User: The target is a heavy-metal-associated domain-containing protein from Thermotogota: MADQSEVKVPDMSCNHCVKRISNALKEGGIETFHIDLEKKEVRVNTTQLREVLHILEKIDYPGSVSK
The starting binder is a nanobody: EVQLVESGGGLVQAGDSLRLSCTASGRTSSNYEMAWFRQAPGKEREFVSVIIWILDTTDYADSVRGRFSISADSAKNTVYLQMNSLKPEDTAVYYCAVARGVVGNPYEAEEYVVHWGQGTQVTVSS

This is the structural model for those sequences.
């Protein structure tokens, strides 16, 4: 398993939010990710972390690294 | 606790169709994907198909795309795998699985599986 980073996304509160985040990550070329609505977390490869944070900010779902 | 019961396996000839069913009990709908995996003798278990409830989407391994179709009946908590144009290479034990969250790359979904079914044997003779 490659090094992965967990990103907290407190504004991710519903199924629509998950759809927007998933689509934005895919459109941005981020194909390896995991989204957990209950925990409000997105897990991504650490090598893509900076780009993921940028994408999340652009769609108004700002994230912060939790580990 | 989620429990998964598969059915519909059997022995068929190449070119035939089969429909597998997987009924889940105790599943919460918003945070799970349901998937089919398979394991042929002497091989590692591999991804076959997934239905992602939260996104209303489906996906398939390249080896089955165009031949297999996944669908769901949420009123019955059941997912189906329609397997058409079966080949001897499709011979395997087929497992239903539930994965937590949404997995961007379905080939990585096994890492997130939280419940497995018991498996149902599919044998395709030439």
């Amino acid at each position: 398993m490659a090094d992965q980073s967990e990103v907290k996304v407190p504004d991710m509160s519903c199924n629509h939010c998950v759809k927007r985040i998933s689509n934005a990550l895919k459109e941005g070329g981020i194909e390896t990710f995991h989204i957990d609505l209950e925990k409000k977390e997105v897990r991504v490869n650490t090598t893509q972390l900076r780009e993921v944070l940028h994408i999340l900010e652009k769609i108004d779902y700002p994230g912060s690294v939790s580990k | 606790e989620v429990q998964l019961v598969e059915s519909g396996g059997g022995l068929v000839q190449a070119g035939d169709s089969l429909r597998l069913s997987c009924t889940a009990s105790g599943r919460t709908s918003s945070n799970y994907e349901m998937a089919w995996f398979r394991q042929a003798p002497g091989k590692e278990r591999e991804f076959v198909s997934v239905i992602i409830w939260i996104l209303d989407t489906t996906d398939y391994a390249d080896s089955v795309r165009g031949r297999f179709s996944i669908s769901a009946d949420s009123a019955k908590n059941t997912v189906y795998l329609q397997m058409n144009s079966l080949k001897p290479e499709d011979t395997a034990v087929y497992y239903c699985a539930v994965a937590r969250g949404v997995v961007g790359n379905p080939y990585e979904a096994e890492e997130y599986v939280v419940h497995w079914g018991q498996g149902t044997q599919v044998t395709v003779s030439s």
How does it sit?

Model: Numbering each chain sequentially, CDR3 residues Arg100, Val102, Gly104 and Asn105 hydrogen-bond through their backbone to target His34, Ile35, Phe33 and Glu31, respectively. Arg100 also forms salt bridges with target Asp36 and Glu38. Further along, Glu108 hydrogen-bonds to target Thr32, Glu111 pairs with target Arg43, and Tyr112 rests against target His34. In CDR2, Ile54 and Leu55 cover the target's helical residues Asn15, Val18 and Lys19. All structures and outcomes here are computed, with nothing measured.

User: What does p.Gly101Ser + p.Tyr112Arg do?

Model: This variant ranks far lower. Before, binder Gly101 grazes target His34 and Ile35, and Tyr112 packs against that histidine. Afterwards no reliable pose emerges, so neither replacement can be blamed alone.

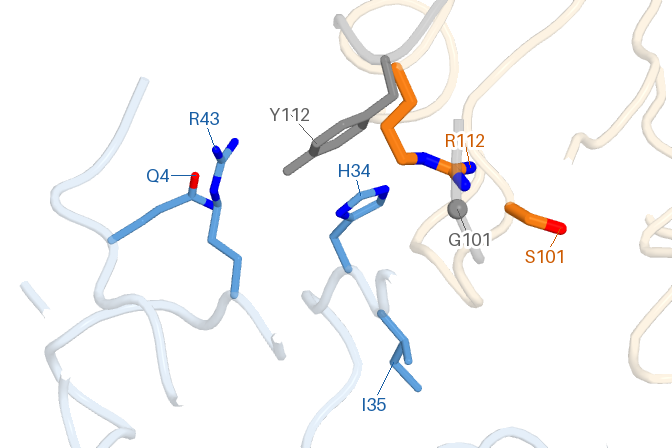
Replacements p.Gly101Ser + p.Tyr112Arg are overlaid on the earlier pose, with old side chains gray, new ones orange, and target Gln4, His34, Ile35 and Arg43 blue. These views use one predicted model apiece and draw its polar contacts as dashes; the text counts only contacts that most of the models share.

User: And p.Leu55Tyr + p.Tyr112Leu?

Model: Predicted affinity decreases sharply. The pair alters both CDR2's contact with target Lys19 and CDR3's with target His34, and the binder can no longer be placed confidently.

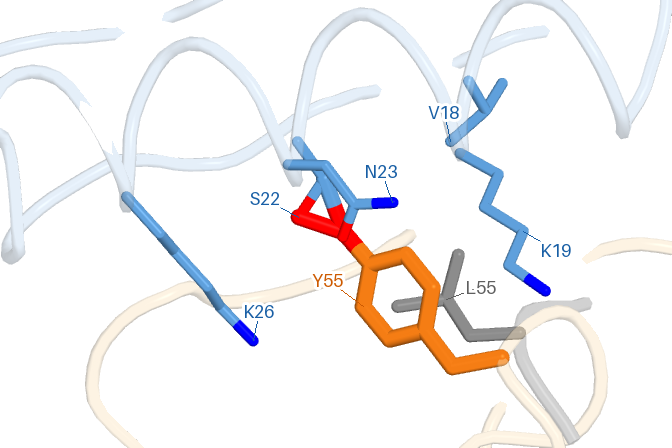
Replacement p.Leu55Tyr appears with target Val18, Lys19, Ser22, Asn23 and Lys26.

User: What about p.Ala109Leu + p.Glu111Lys?

Model: It ranks higher and becomes the baseline. CDR3 position 109 has no persistent target contact either way. Lys111 gives up the salt bridge to target Arg43 and merely brushes target Gln4, while binder Glu108 loses its bond to target Thr32. These contacts do not explain the gain.

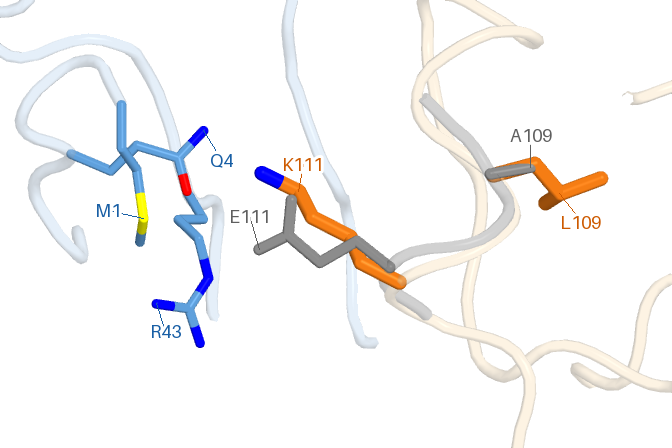
Replacements p.Ala109Leu + p.Glu111Lys appear with target Met1, Gln4 and Arg43.

User: How does p.Glu33His fare?

Model: It is predicted to be beneficial and is kept. Neither side chain at this CDR1 position steadily touches the target, but nearby Asn31 gains a hydrogen bond to the target's Leu37 backbone and packing against its Glu38. Removing a negative charge may ease the loop's approach to this acidic patch.

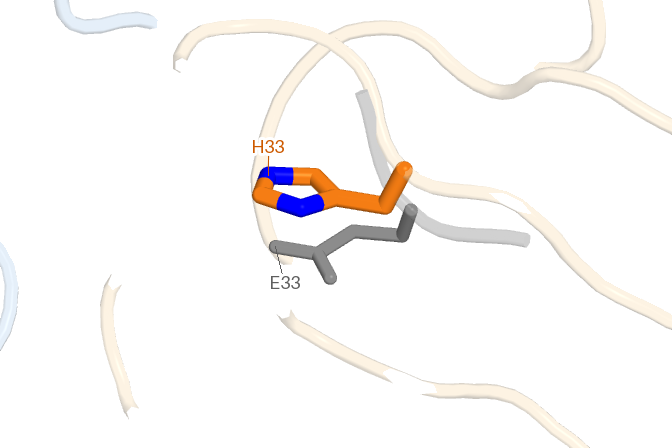
Replacement p.Glu33His is shown with no target residue close enough to draw.

User: And p.Trp53Ser?

Model: Predicted affinity increases, so Ser53 joins the baseline. Neither the bulky tryptophan nor the small serine makes a lasting target contact from this CDR2 position, leaving the improvement unexplained.

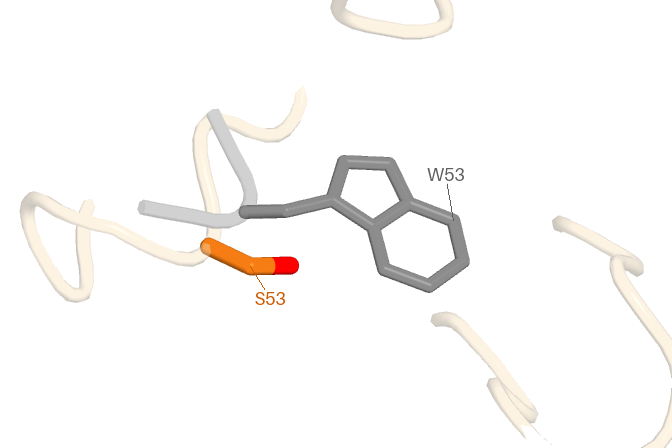
Replacement p.Trp53Ser has no target residue within drawing range.

User: What happens with p.Leu55Phe + p.Tyr112Gln?

Model: It ranks lower than the baseline. Binder Leu55 by now contacts target Val18 and Lys19, and phenylalanine extends that patch to Ser22. Gln112 still lies against target His34 and adds a hydrogen bond to it. Extra contacts need not mean a better fit, though either replacement could be responsible.

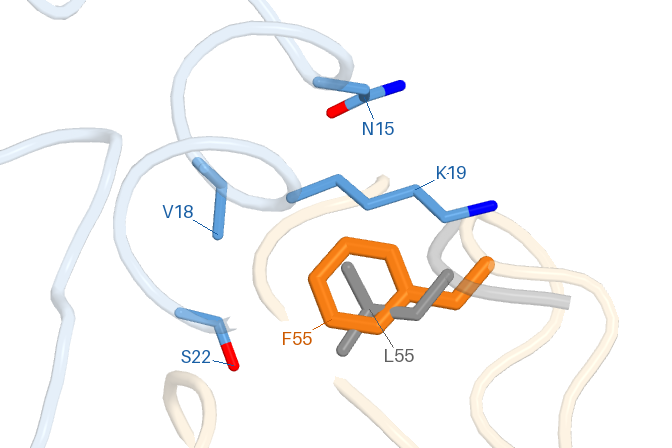
Replacement p.Leu55Phe appears with target Asn15, Val18, Lys19 and Ser22.

User: What about p.Leu55Pro?

Model: This is predicted to be deleterious. On the target, proline retains Lys19 but trades Val18 for His16. Binder Ser30's bond to target Asn15 becomes a backbone one, and binder Asn31 gains packing on target Leu37. Leucine's longer hydrophobic side chain probably suits the helix surface better.

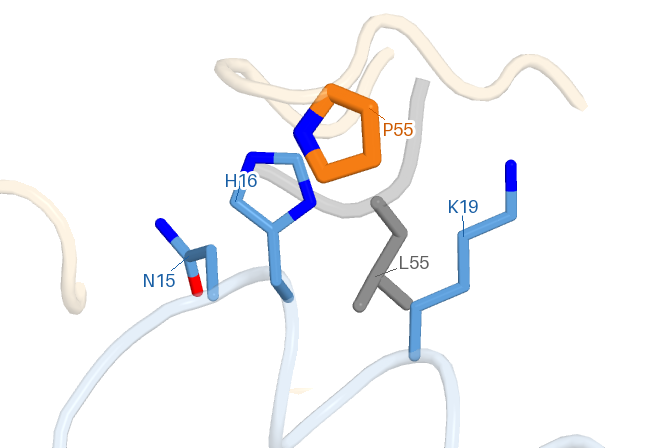
Replacement p.Leu55Pro appears with target Asn15, His16 and Lys19, the old binder overlaid on the new pose.

User: And p.Val102Pro + p.Tyr112His?

Model: The variant ranks much lower, with no dependable pose. In the baseline, Val102 pairs backbones with target Ile35 and Tyr112 meets target His34. Proline lacks an amide hydrogen and could disrupt such pairing, but its effect is not isolated.

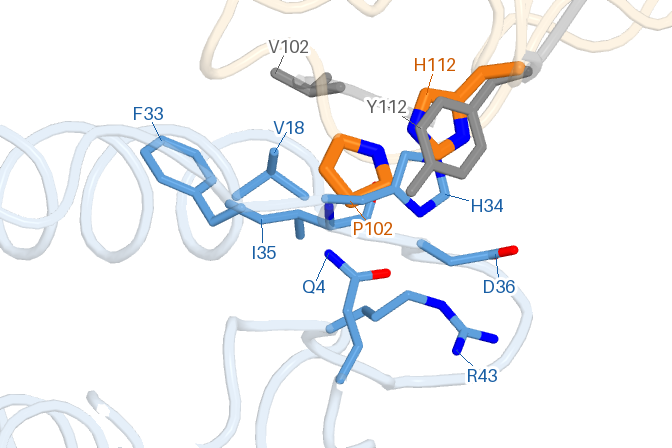
Replacements p.Val102Pro + p.Tyr112His are overlaid on the earlier pose, with target residues including Phe33, His34 and Ile35.

User: What does p.Gly104Ile do?

Model: Predicted affinity decreases greatly. Glycine's backbone bond to target Phe33 gives way to packing on that residue, and binder Asn105 loses its backbone bond to target Glu31. Binder Glu108 gains contact with target Thr32. The branched side chain seems to pry the paired backbones apart.

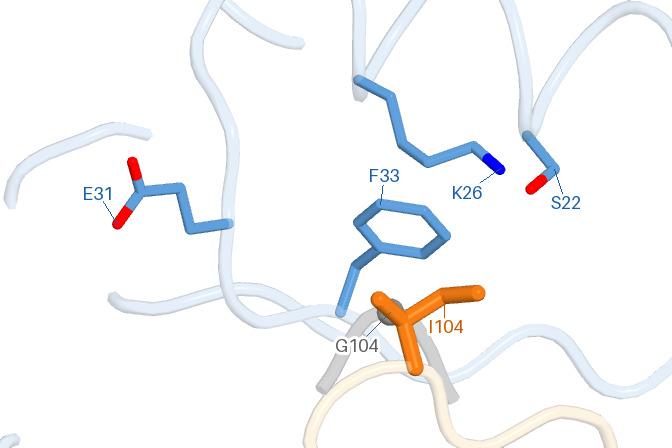
Replacement p.Gly104Ile appears with target Ser22, Lys26, Glu31 and Phe33.

User: How about p.Lys111Asn?

Model: It is predicted to be neutral, and the baseline keeps lysine. Asparagine loses only a glancing contact with target Gln4, which apparently contributes little.

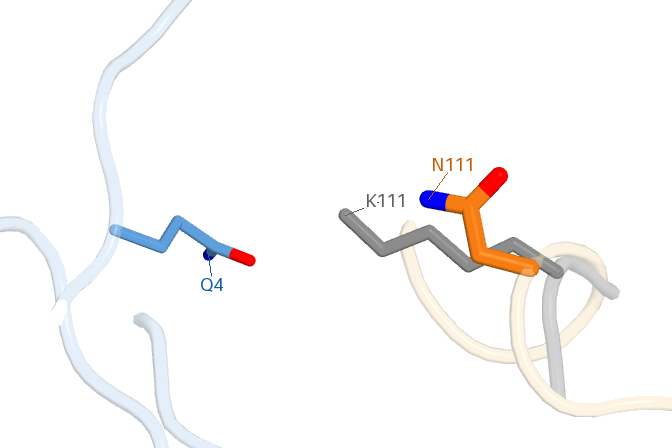
Replacement p.Lys111Asn appears with target Gln4.

User: And p.Asn31Arg + p.Tyr112Ser?

Model: This pair is predicted to be strongly deleterious. Binder Asn31 hydrogen-bonds to target Asp36 and Leu37 and leans on target Glu38, whereas arginine forms a salt bridge with target Glu31 in a shifted pose. Ser112 loses target His34, and binder Ser29 and Ser30 lose their bonds to target Glu38 and Asn15. Either replacement might drive the shift.

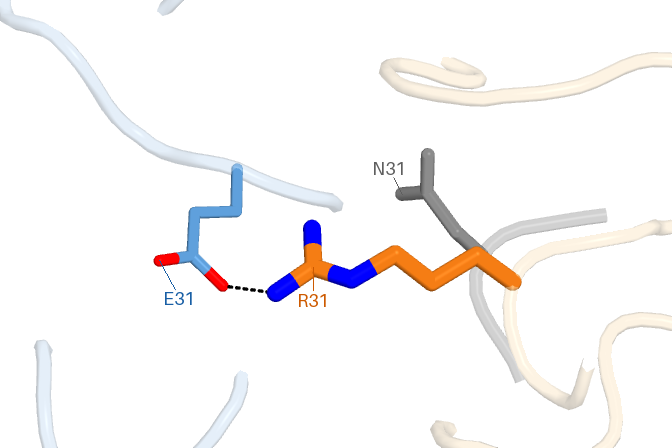
Replacement p.Asn31Arg appears with target Glu31, the old binder overlaid on the new pose.

User: What comes of p.Gly101Leu + p.Glu108Lys?

Model: It ranks far lower. The original residues make only faint contacts, Gly101 with target His34 and Ile35, and Glu108 with target Thr32, yet the variant has no trustworthy pose. Crowding by leucine and the charge reversal are both possible causes.

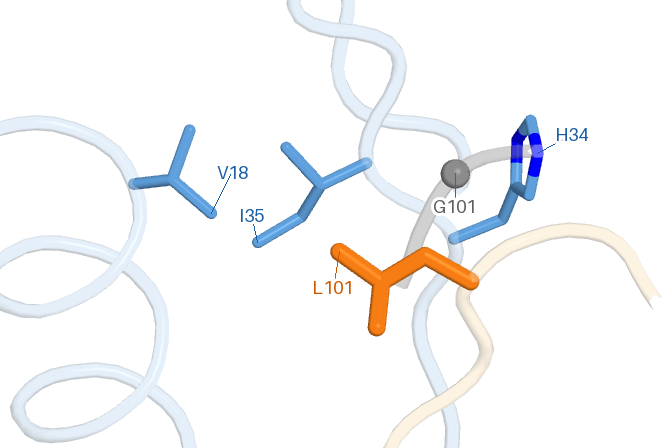
Replacement p.Gly101Leu appears with target Val18, His34 and Ile35.

User: What about p.Arg100Leu?

Model: Predicted affinity decreases. Leucine preserves the backbone bond to target His34 but forfeits the salt bridges to target Asp36 and Glu38. Those attractions seem to outweigh any repulsion between arginine and nearby target Lys39.

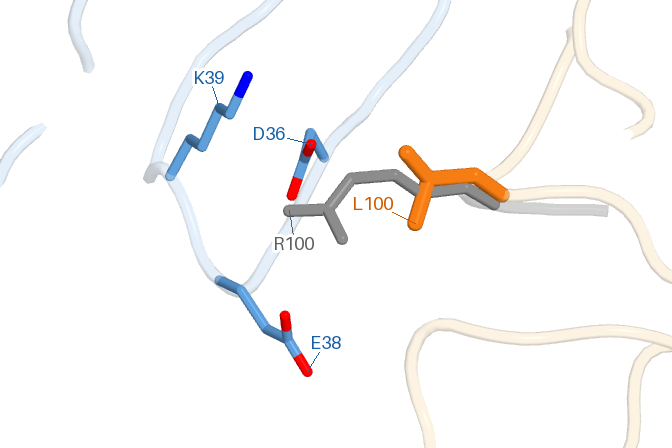
Replacement p.Arg100Leu appears with target Asp36, Glu38 and Lys39.

User: And p.Gly104Val?

Model: It ranks much lower. Valine packs against target Lys26 and Phe33, but the backbone bonds from binder positions 104 and 105 disappear, as with isoleucine. This suggests the loop needs glycine's small size or flexibility.

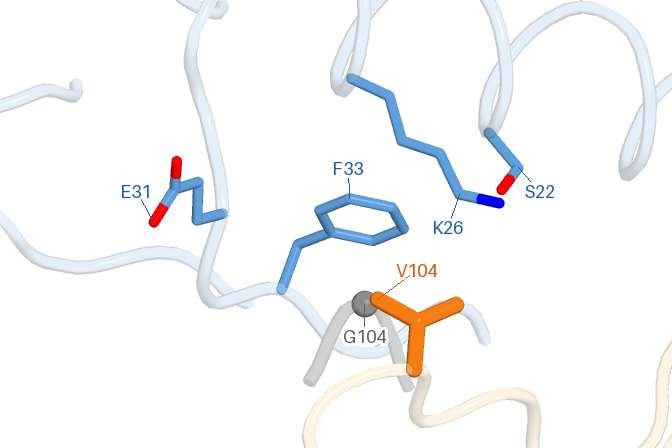
Replacement p.Gly104Val appears with target Ser22, Lys26, Glu31 and Phe33.

User: How does p.Val102Phe + p.Glu110Arg fare?

Model: The combination is predicted to be deleterious. Phe102 retains the backbone bond to target Ile35 and adds packing on target Ser22 and Phe33, while binder position 110 has no stable contact before or after. The contacts leave the decline unexplained.

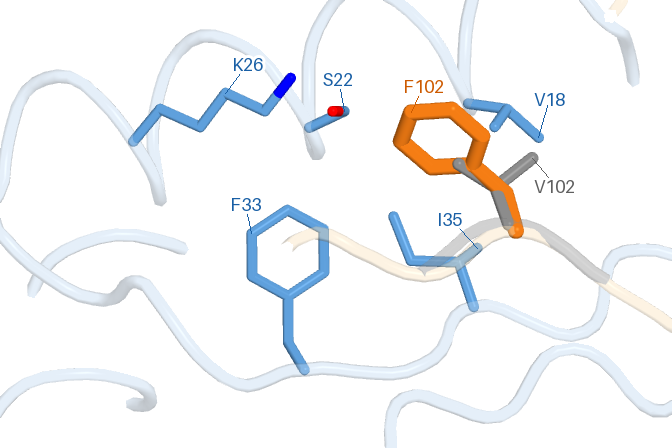
Replacement p.Val102Phe appears with target Val18, Ser22, Lys26, Phe33 and Ile35.

User: What does p.Tyr112Leu do alone?

Model: Predicted affinity decreases steeply, although leucine, like tyrosine, touches target His34. Contact alone seems insufficient: a flat ring or polar group may suit histidine better than a branched hydrocarbon does.

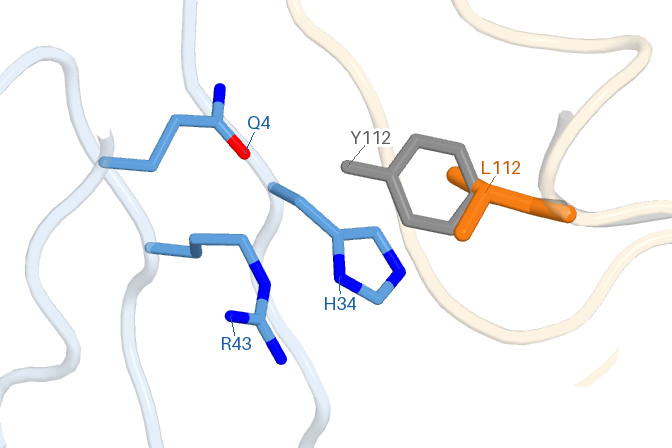
Replacement p.Tyr112Leu appears with target Gln4, His34 and Arg43.

User: Which design is best overall?

Model: The baseline carrying p.Glu33His + p.Trp53Ser + p.Ala109Leu + p.Glu111Lys, which ranks far higher than the start and has a confidently predicted interface: EVQLVESGGGLVQAGDSLRLSCTASGRTSSNYHMAWFRQAPGKEREFVSVIISILDTTDYADSVRGRFSISADSAKNTVYLQMNSLKPEDTAVYYCAVARGVVGNPYELEKYVVHWGQGTQVTVSS

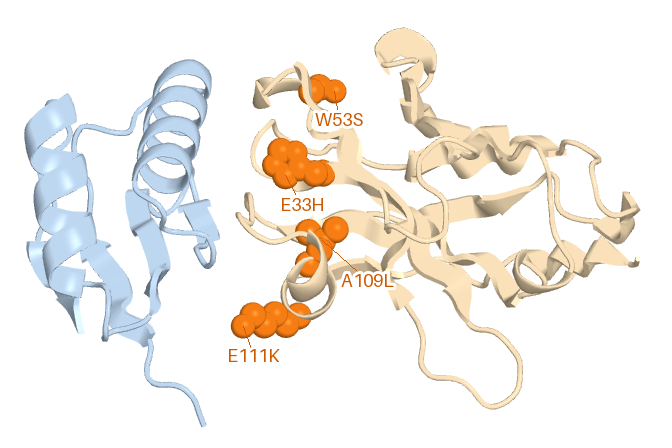
The final complex shows the target in pale blue and the binder in pale orange, with changed side chains as orange spheres.

User: What does this target want from a binder?

Model: The predictions favor a CDR3 whose backbone pairs with target Glu31, Phe33 and Ile35 through Asn105, Gly104 and Val102. Around it, they favor positive Arg100 facing target Asp36 and Glu38, and aromatic Tyr112 against target His34. Hydrophobic Ile54 and Leu55 cover the target helix, while the binder's small polar Ser29, Ser30 and Asn31 supply hydrogen bonds.

They disfavor branched side chains at binder position 104, proline at 55, and leucine at 100 or 112. Every variant replacing Tyr112, Gly101 or Val102 ranks lower, though the latter two change only in pairs. The predicted gains come from preserving this core and altering positions that end up with little or no target contact.